The target is ribosome-binding factor A from Kangiella; the sequence shown may be only one domain of it. The binder is a nanobody of 121 residues, numbered here sequentially along the chain.

Target sequence: MSQARANRVADQIQRELALVFQREMKDPRLGLATVSAVEVSSDLQNAKVFVTFLGKDEKEEIEEALEVVRGAAGFLRSKLAKEMRMRSVPALRFFFDKSIQEGQRMTSLIEKARSEDKKAAGKQDTSDKDDHS
Starting binder sequence: QVQLQESGGGLVQAGGSLRLSCAASGRTSSIYSMGWYRQAPGKERELVATISRGGSAFYADSVRGRFTIARDNAKNTVYLQMNSLNPEDTAVYYCNALADDESGEWGTDYWGQGTQVTVSS

Co-folded model of the target and the binder:
């Protein structure tokens, strides 16, 4: 199986799943779910679906919304099979998109460390390590 | 590390009802979704219903309004109430659980061995 085909299936899943969210996922805990990326395995059996929830800022709200989406994985797969006319749609695994959040967090930590070093150059010199979780 | 045990299948007349149960044991804290699938002879396994840990339920179009999925978190058990059964509902019904694996790579599916439901006309 080729990587190019996996990439094309991933792109199609991303487009179709966005539409399925709008039509089928009416749970108010979900808010505005957005599919930010899809990765499909080379054997086309599994898909990682990365999501964000517009308007959800609290960790607990994000976890609740993610719980709804994860609970719907089999239902969403079934709807995709119909829309994509595939006999075997990849199994869907949903993840919160940490790459955007982690990149913003890392950039902020680097910028703050450099600003704080400039004005607090003796204050943060110990072995107290940053928490990146 | 998760084991699923189905029960409640059997033979029933058309128009009748059955209630399936699926008890989960083992590392049940990692389960985030449970559900039922079915497979009729010569057909692919298809979704029947799923339910999240928080109780959000989702149904295949063919069973909506007739089947109800419910979850008892204290017992780690999921139920499928099947009403107004017809012969097309005849299949082996499989319990499914979706869980996180500790690696975070892809997650893990667990399946029961299945329970036969036969609806006679």
């Amino acid at each position: 199986m080729s990587q190019a085909r996996a990439n094309r299936v991933a792109d199609q899943i991303q487009r179709e799943l966005a539409l399925v969210f709008q039509r089928e996922m009416k749970d108010p805990r979900l808010g505005l779910a957005t599919v930010s990326a899809v990765e499909v395995s080379s054997d086309l059996q599994n898909a990682k679906v990365f999501v964000t929830f517009l308007g959800k800022d609290e960790k607990e709200e994000i976890e609740e919304a993610l719980e709804v989406v994860r609970g719907a994985a089999g239902f969403l797969r079934s709807k995709l099979a119909k829309e994509m006319r595939m006999r075997s749609v990849p199994a869907l695994r949903f993840f919160f998109d940490k790459s955007i959040q982690e990149g913003q967090r890392m950039t902020s930590l680097i910028e703050k460390a450099r600003s704080e070093d400039k004005k607090a150059a003796g204050k943060q010199d110990t072995s107290d390590k940053d928490d990146h979780s | 590390q998760v084991q699923l045990q189905e029960s409640g299948g059997g033979l029933v007349q058309a128009g009748g009802s059955l209630r399936l149960s699926c008890a989960a044991s083992g590392r049940t804290s990692s389960i985030y979704s449970m559900g039922w699938y079915r497979q009729a002879p010569g057909k692919e396994r298809e979704l029947v219903a799923t339910i999240s840990r928080g109780g959000s339920a989702f149904y295949a179009d063919s069973v909506r309004g007739r089947f109800t999925i419910a979850r008892d978190n204290a017992k780690n058990t999921v139920y499928l109430q099947m009403n107004s059964l017809n012969p097309e509902d005849t299949a082996v019904y499989y319990c499914n659980a979706l869980a996180d694996d500790e690696s975070g790579e892809w997650g893990t599916d667990y399946w029961g061995q299945g329970t036969q439901v036969t609806v006679s006309s």

Every structure and binding outcome described here was computed by a structure prediction model, not measured in a laboratory.

Trial 1 began from the starting design, the first "parent", meaning the best design so far. It combined two mutations in the binder, Phe58Ala and Asp109Met. Phe58, in CDR2, lay against the target's Met25, Gly71, Ala72 and Phe75. Asp109, in CDR3, had no steady contact with the target. Predicted binding by the Phe58Ala, Asp109Met variant trailed that of the parent by a wide margin, so the parent stayed. The model no longer settled on one placement of the binder, which left no new contacts to read. A likely contributor was the loss of the large aromatic ring at 58, since alanine offers little surface to cover Phe75, but the pair was never separated.

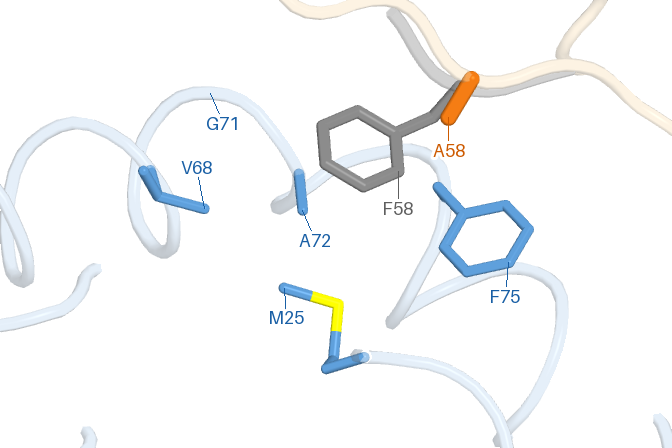
Phe58Ala in close-up, laid onto the parent's pose, with the old side chain gray, the new one orange and the target's Met25, Val68, Gly71, Ala72 and Phe75 blue. Only one of the repeated predictions is pictured each time, with dashes for its possible hydrogen bonds; the text follows the consensus of the predictions, so the two can differ.

Trial 2 returned to the same parent and tried Glu105Val with Asp109Trp, both in CDR3. The backbone of Glu105 hydrogen-bonded to the target's Lys48, on a strand, while Asp109 still lacked a steady partner. With Glu105Val and Asp109Trp on the binder, predicted binding was far down versus the parent, which was kept. Again the binder had no settled position. Both mutations removed a negative charge, and that probably suited a target surface carrying Lys48 and several arginines poorly.

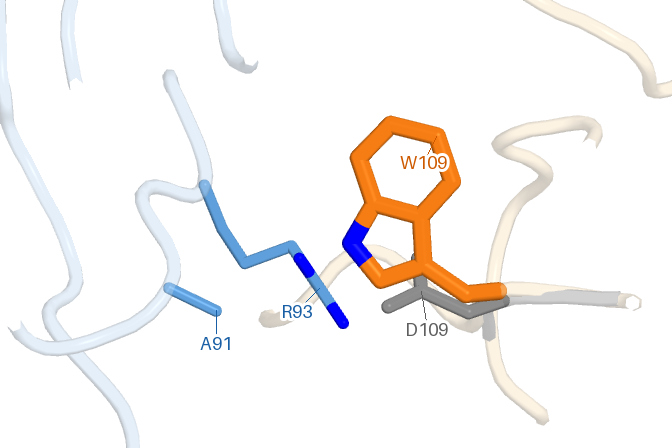
Asp109Trp laid onto the parent's pose, with the target's Ala91 and Arg93.

Trial 3 paired Ser56Gly with Asp109Lys, still on the starting design. Ser56, in CDR2, hydrogen-bonded to the target's Arg29, on a helix; Asp109 was the same unpartnered CDR3 acid as before. I'd call Ser56Gly plus Asp109Lys a heavy loser for binding the target, going by the prediction, and the parent was unchanged. No reliable contacts emerged for either new residue. Glycine has no side chain with which to replace the serine's hydrogen bond, and lysine reverses the charge at 109; either could have contributed.

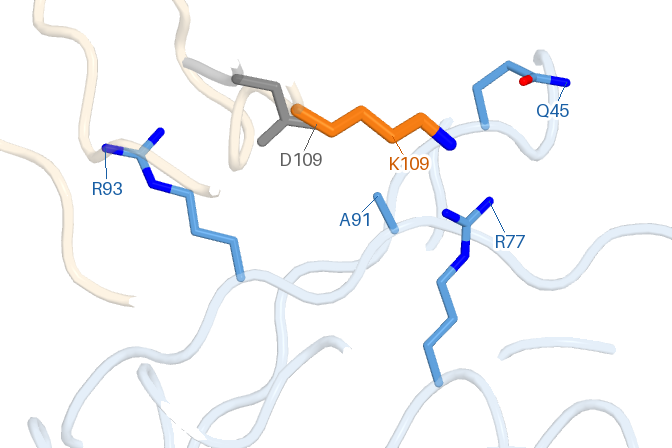
Asp109Lys in close-up, with the target's Gln45, Arg77, Ala91 and Arg93.

Trial 4 made Tyr59Met in CDR2 and Gly107Ala in CDR3. In the parent, Tyr59 only grazed the target's Phe75, and Gly107 only grazed Arg93, on a strand. The Tyr59Met, Gly107Ala variant of the binder gained affinity in the prediction, a plain improvement, and both mutations were carried forward in the new parent. Met59 touched Phe75 as lightly as tyrosine had, whereas Ala107 now rested firmly against Arg93. Nearby, Tyr32 gained a hydrogen bond to Arg93, and so did the backbone of Glu105. The contacts point to the added methyl group at 107 as the more likely source of the gain, though the two mutations were not tested apart.

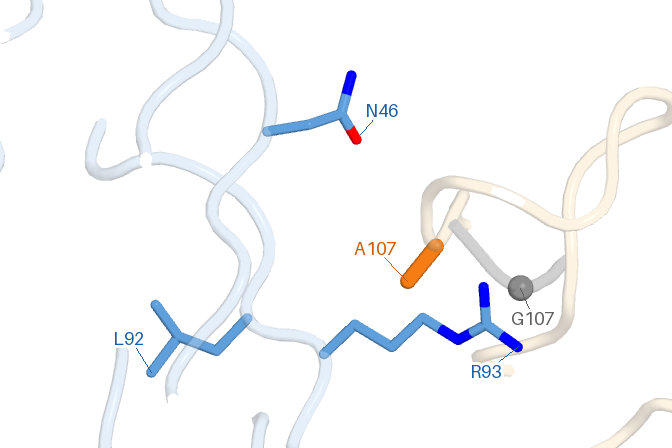
Gly107Ala in close-up, with the target's Asn46, Leu92 and Arg93.

Trial 5 tested Tyr32Phe in CDR1 together with Ser56Gly. In the new parent, Tyr32 lay against the target's Arg70 and Arg93 and hydrogen-bonded to Arg93, while Ser56 hydrogen-bonded to Arg29. Predicted binding by the Tyr32Phe, Ser56Gly variant fell far short of the parent's, and neither mutation was kept. Phe32 still covered Arg70 but lost Arg93, and Gly56 touched nothing steadily. Contacts elsewhere went too, including the salt bridge from the binder's Asp61 to the target's Lys79. Each mutation deleted a hydroxyl group that had been hydrogen-bonding to an arginine, a plausible shared cause.

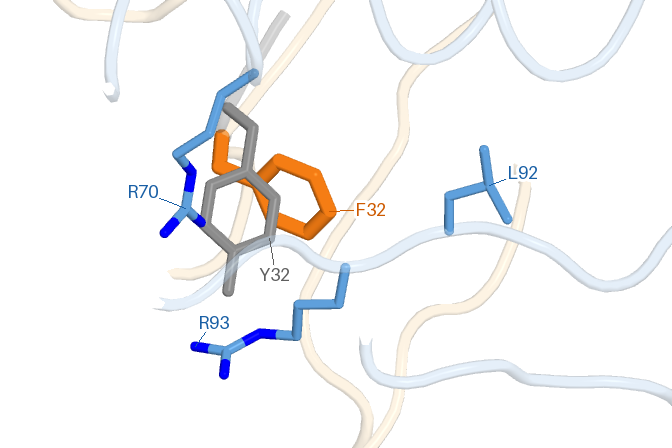
Tyr32Phe in close-up, with the target's Arg70, Leu92 and Arg93.

Trial 6 changed two CDR3 acids, with Glu105Gly and Asp109Ser. In this parent, Glu105 lay along the target's Lys48 and formed a salt bridge with it, and its backbone hydrogen-bonded to Arg93. Asp109 now formed a salt bridge with Arg77, on a helix. For Glu105Gly and Asp109Ser on the binder, the model put binding far down versus the parent, which remained in place. The binder's placement became uncertain. The simplest reading is that two acids facing basic partners were lost at once, with no way to say which mattered more.

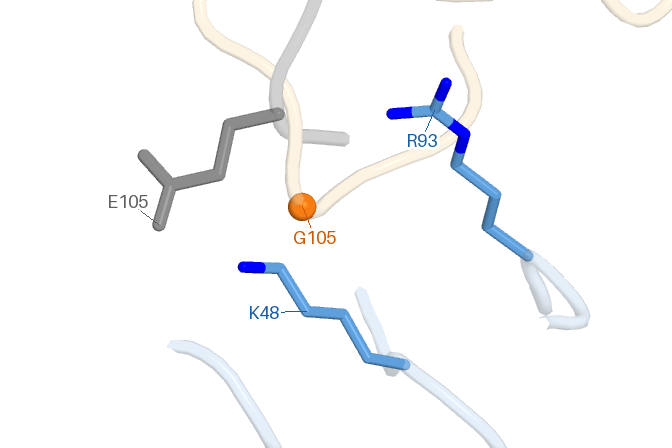
Glu105Gly laid onto the parent's pose, with the target's Lys48 and Arg93.

Trial 7 joined Tyr32Asn to Phe58His. Tyr32 was in contact with Arg70 and Arg93 of the target, and Phe58 with Met25, Gly71, Ala72 and Phe75. On the prediction, I'd call Tyr32Asn plus Phe58His a severe loser for binding the target; the parent stood. Asn32 made no steady contact, and His58 kept only Phe75. The Asp61 salt bridge with Lys79 was also lost. Both replacements were smaller and more polar than the aromatic residues they displaced, and so probably covered the target less well.

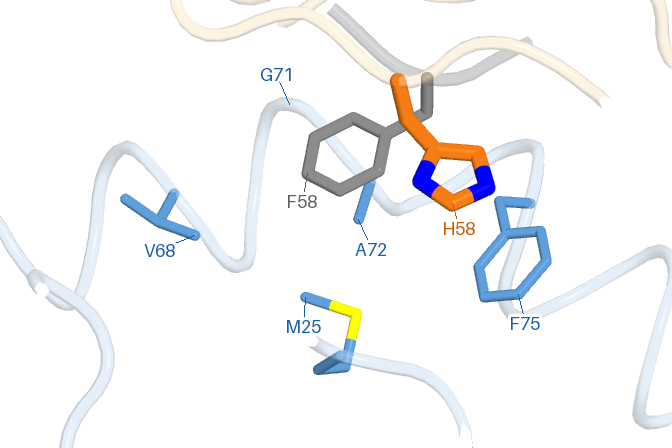
Phe58His in close-up, with the target's Met25, Val68, Gly71, Ala72 and Phe75.

Trial 8 combined Thr50Ser in CDR2 with Glu105Tyr in CDR3. The side chain of Thr50 hydrogen-bonded to the backbone of the target's Gly71, and Glu105 held its salt bridge with Lys48. The Thr50Ser, Glu105Tyr variant of the binder lost a large amount of affinity in the prediction, and the parent was retained. Ser50 preserved the bond to Gly71. Tyr105 still lay against Lys48 and added a hydrogen bond to the target's Glu39, but it could not form the salt bridge. Losing that charge pairing is the likeliest explanation, although some contacts made by the binder's Ser33, Leu47 and Arg53 disappeared as well.

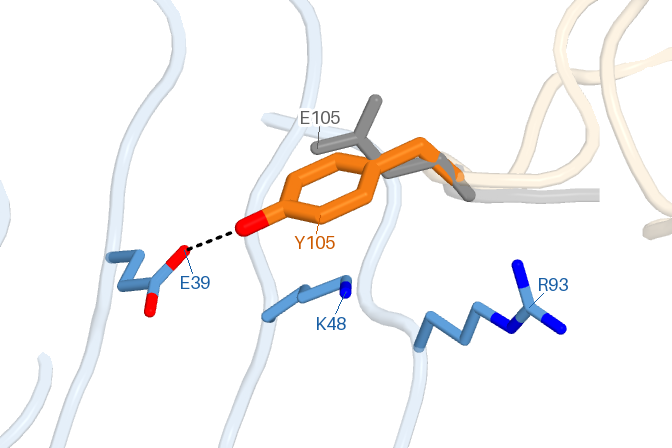
Glu105Tyr in close-up, with the target's Glu39, Lys48 and Arg93.

Trial 9 introduced Phe58Tyr and Asp100Gln. Phe58 had its usual four neighbors on the target, Met25, Gly71, Ala72 and Phe75; Asp100, in CDR3, formed a salt bridge with Arg93. Predicted binding by the Phe58Tyr, Asp100Gln variant trailed that of the parent, plainly but not drastically, and the parent was kept. Tyr58 held all four neighbors and added a hydrogen bond to the backbone of Val68. Gln100 still lay against Arg93, but without the salt bridge. The contacts therefore cast more suspicion on the lost charge at 100 than on the tyrosine, without proving it.

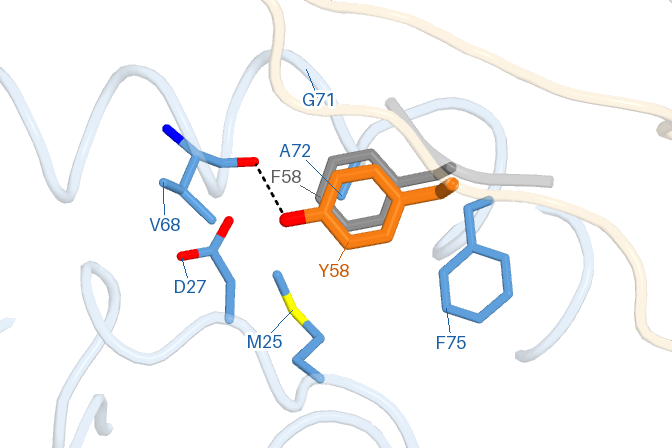
Phe58Tyr in close-up, with the target's Met25, Asp27, Val68, Gly71, Ala72 and Phe75.

Trial 10 brought in Ser52Tyr and Asp109Gly. Ser52, in CDR2, sat against the target's Glu67, on a helix, and hydrogen-bonded to it; Asp109 had its salt bridge with Arg77. With Ser52Tyr and Asp109Gly on the binder, predicted binding was far down versus the parent, which did not change. The model found no dependable placement. Tyrosine is much bulkier than serine and may not have fitted so close to the helix, while glycine removed the acid opposite Arg77.

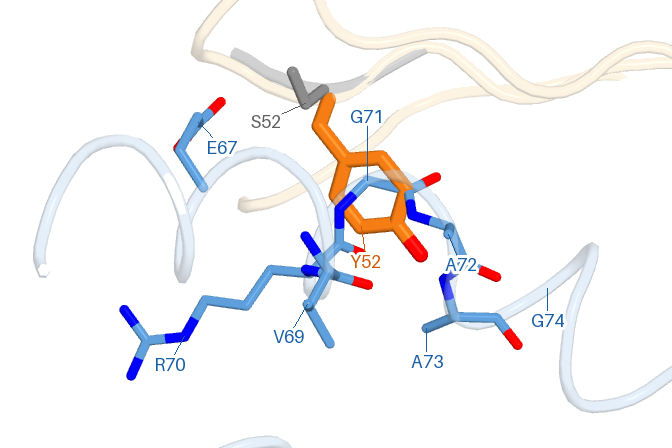
Ser52Tyr laid onto the parent's pose, with the target's Glu67, Val69, Arg70, Gly71, Ala72, Ala73 and Gly74.

Trial 11 tried Ser33Gln in CDR1 and Gly54Ile in CDR2. Ser33 lay against the target's Gly71, and the backbone of Gly54 hydrogen-bonded to Glu67. I'd call Ser33Gln plus Gly54Ile a winner for binding the target, by a plain predicted margin, and both joined Tyr59Met and Gly107Ala in the new parent. Gln33 kept Gly71 and its side chain added hydrogen bonds to the backbone of Ala73 and Gly74. Ile54 covered Arg29, Glu64 and Glu67, with its backbone now bonded to Arg29. The binder's Arg53 formed a salt bridge with Glu67, and Ser56 gained a hydrogen bond to Asp27. Larger side chains reaching more of the target probably account for the gain, but its division between the two is unknown.

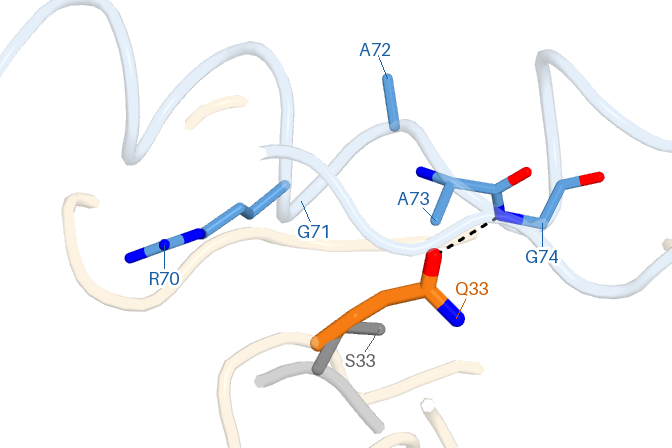
Ser33Gln in close-up, with the target's Arg70, Gly71, Ala72, Ala73 and Gly74.

Trial 12 altered Tyr32Arg and Ile54Lys together. In the current parent, Tyr32 lay against the target's Arg70, and Ile54 against Arg29, Glu64 and Glu67. The Tyr32Arg, Ile54Lys variant of the binder lost affinity heavily in the prediction, leaving the parent as it was. No trustworthy contacts remained to compare. Two apolar or aromatic surfaces had become positive charges, near Arg70 and Arg29, so repulsion may have played a part.

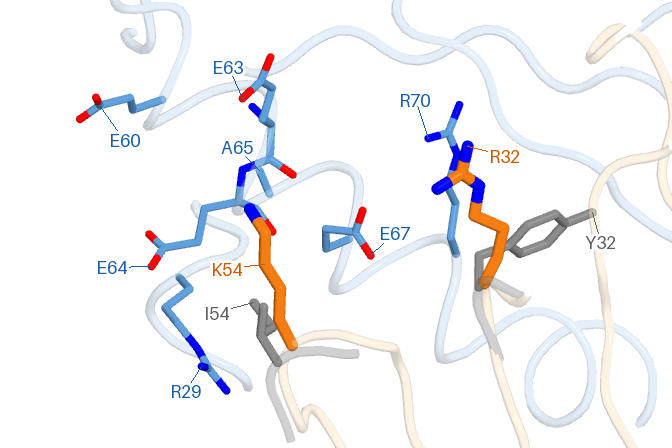
Ile54Lys and Tyr32Arg laid onto the parent's pose, with the target's Arg29, Glu60, Glu63, Glu64, Ala65, Glu67 and Arg70.

Trial 13 made Ser56Arg and Gly104Ser. Ser56 hydrogen-bonded to the target's Asp27 and Arg29 and touched Val68; Gly104, in CDR3, used its backbone to hydrogen-bond to Arg93. Predicted binding by the Ser56Arg, Gly104Ser variant was far below that of the parent, which was retained. Neither new residue had a well-defined place. A long, positively charged side chain beside Arg29 is a likely liability, while the part played by Ser104 cannot be read.

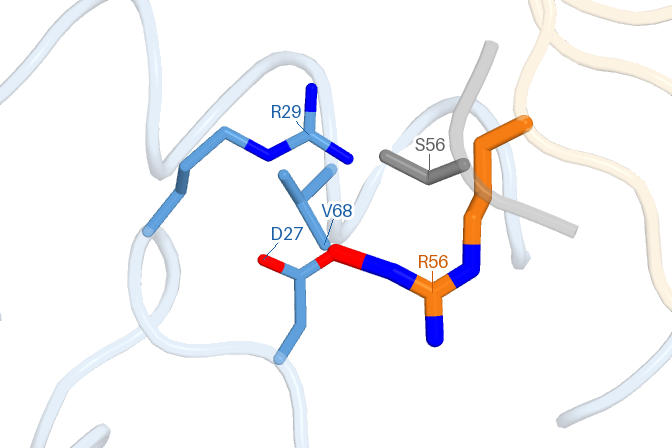
Ser56Arg in close-up, with the target's Asp27, Arg29 and Val68.

Trial 14 went back to two positions already seen, with Tyr32Glu and Ile54Ala. Tyr32 was in contact with Arg70, and Ile54 covered Arg29, Glu64 and Glu67. For Tyr32Glu and Ile54Ala on the binder, predicted binding was far down versus the parent, and the parent held. The pose was again unresolved. Glutamate carries the charge that might attract Arg70, yet this did not rescue the design; the loss of contact surface at both positions is a reasonable suspect.

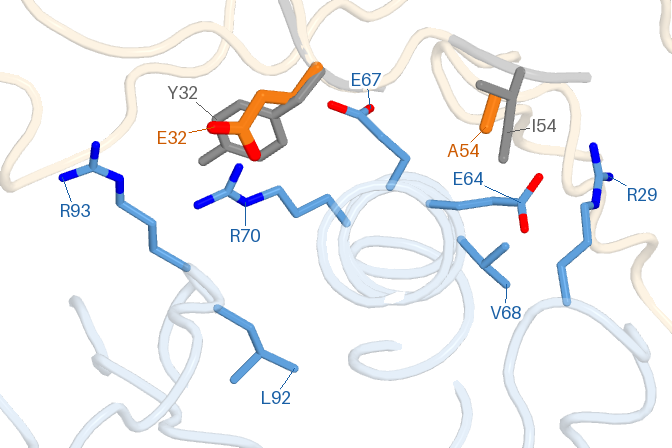
Ile54Ala and Tyr32Glu laid onto the parent's pose, with the target's Arg29, Glu64, Glu67, Val68, Arg70, Leu92 and Arg93.

Trial 15 put Ser56Ile alongside Met59Tyr, the latter restoring the starting residue. Ser56 held hydrogen bonds to Asp27 and Arg29, and Met59 brushed Phe75. I'd call Ser56Ile plus Met59Tyr a serious loser for binding the target, as predicted, and the parent was kept. Ile56 lay against Arg29 and Val68 but made no hydrogen bonds, and Tyr59 brushed Phe75 just as methionine had. Ile54 also lost its contacts with Arg29. An apolar side chain could not replace the serine's polar contacts, which is the likeliest cause.

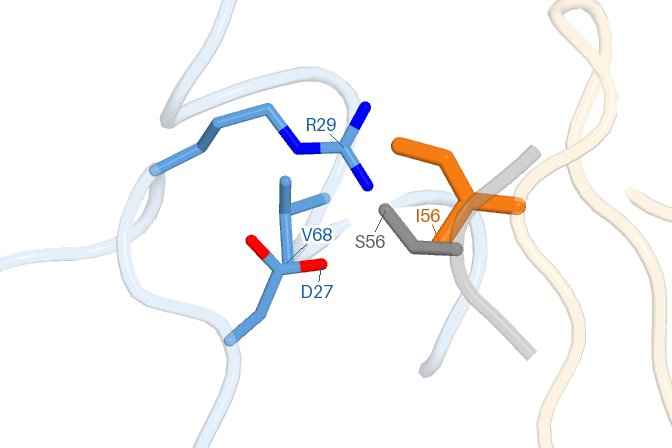
Ser56Ile in close-up, with the target's Asp27, Arg29 and Val68.

Trial 16 changed Thr50Asp and Ile51Asn, neighbors in CDR2. The side chain of Thr50 hydrogen-bonded to the backbone of Gly71, and the residue also touched Gly74; Ile51 made only slight contact with Gly71. The Thr50Asp, Ile51Asn variant of the binder lost affinity in the prediction, plainly though not severely, and the parent remained. Asp50 exchanged the bond to Gly71 for bonds to the backbone of Gly74 and Phe75, and Asn51 touched Gly71 as slightly as before. These contacts do not clearly explain the loss.

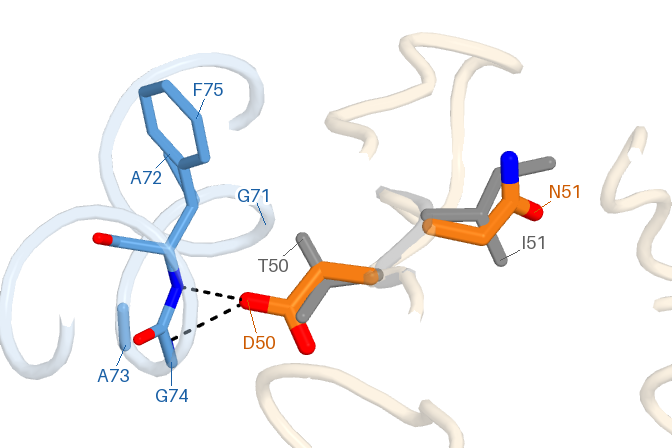
Thr50Asp and Ile51Asn in close-up, with the target's Gly71, Ala72, Ala73, Gly74 and Phe75.

The best design overall was therefore the one from trial 11, carrying Ser33Gln, Gly54Ile, Tyr59Met and Gly107Ala. Its predicted binding was far better than that of the starting design, and the model was confident of its interface.

Final binder sequence: QVQLQESGGGLVQAGGSLRLSCAASGRTSSIYQMGWYRQAPGKERELVATISRIGSAFMADSVRGRFTIARDNAKNTVYLQMNSLNPEDTAVYYCNALADDESGEWATDYWGQGTQVTVSS

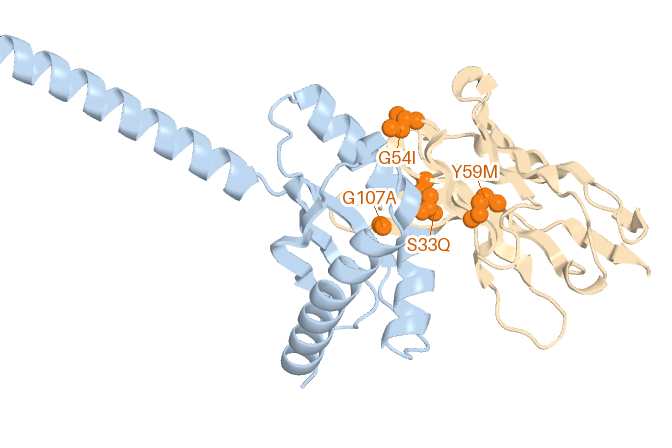
The whole final complex, with the target pale blue, the binder pale orange and the side chains that differ from the start shown as orange spheres.

Taken together, the predictions favor a binder that matches three features of this target. The first is the helical stretch from Gly71 to Phe75. It wants a broad aromatic residue at binder position 58, where phenylalanine served well, alanine and histidine came with large losses, and tyrosine remains unresolved. Thr50 and Gln33 add side-chain hydrogen bonds to the backbone there. The second is the patch around Arg29 and Glu67, which favors a bulky apolar residue at 54 and a small hydroxyl-bearing one at 56; glycine, arginine and isoleucine at 56 all accompanied large losses. The third is the basic surface of Lys48, Arg77 and Arg93, which favors acids at 105, 109 and 100, with alanine at 107 resting on Arg93. Tyr32 is best left alone, since phenylalanine, asparagine, arginine and glutamate all came with heavy predicted losses.

The main things to avoid are removing those CDR3 acids, placing new positive charges near the target's arginines, and trimming the side chains that cover its surface. A negative charge is no cure-all, as glutamate at 32 and aspartate at 50 showed. Every trial changed two residues at once, so these are lessons about positions seen in combination, and the share owed to any single mutation remains uncertain.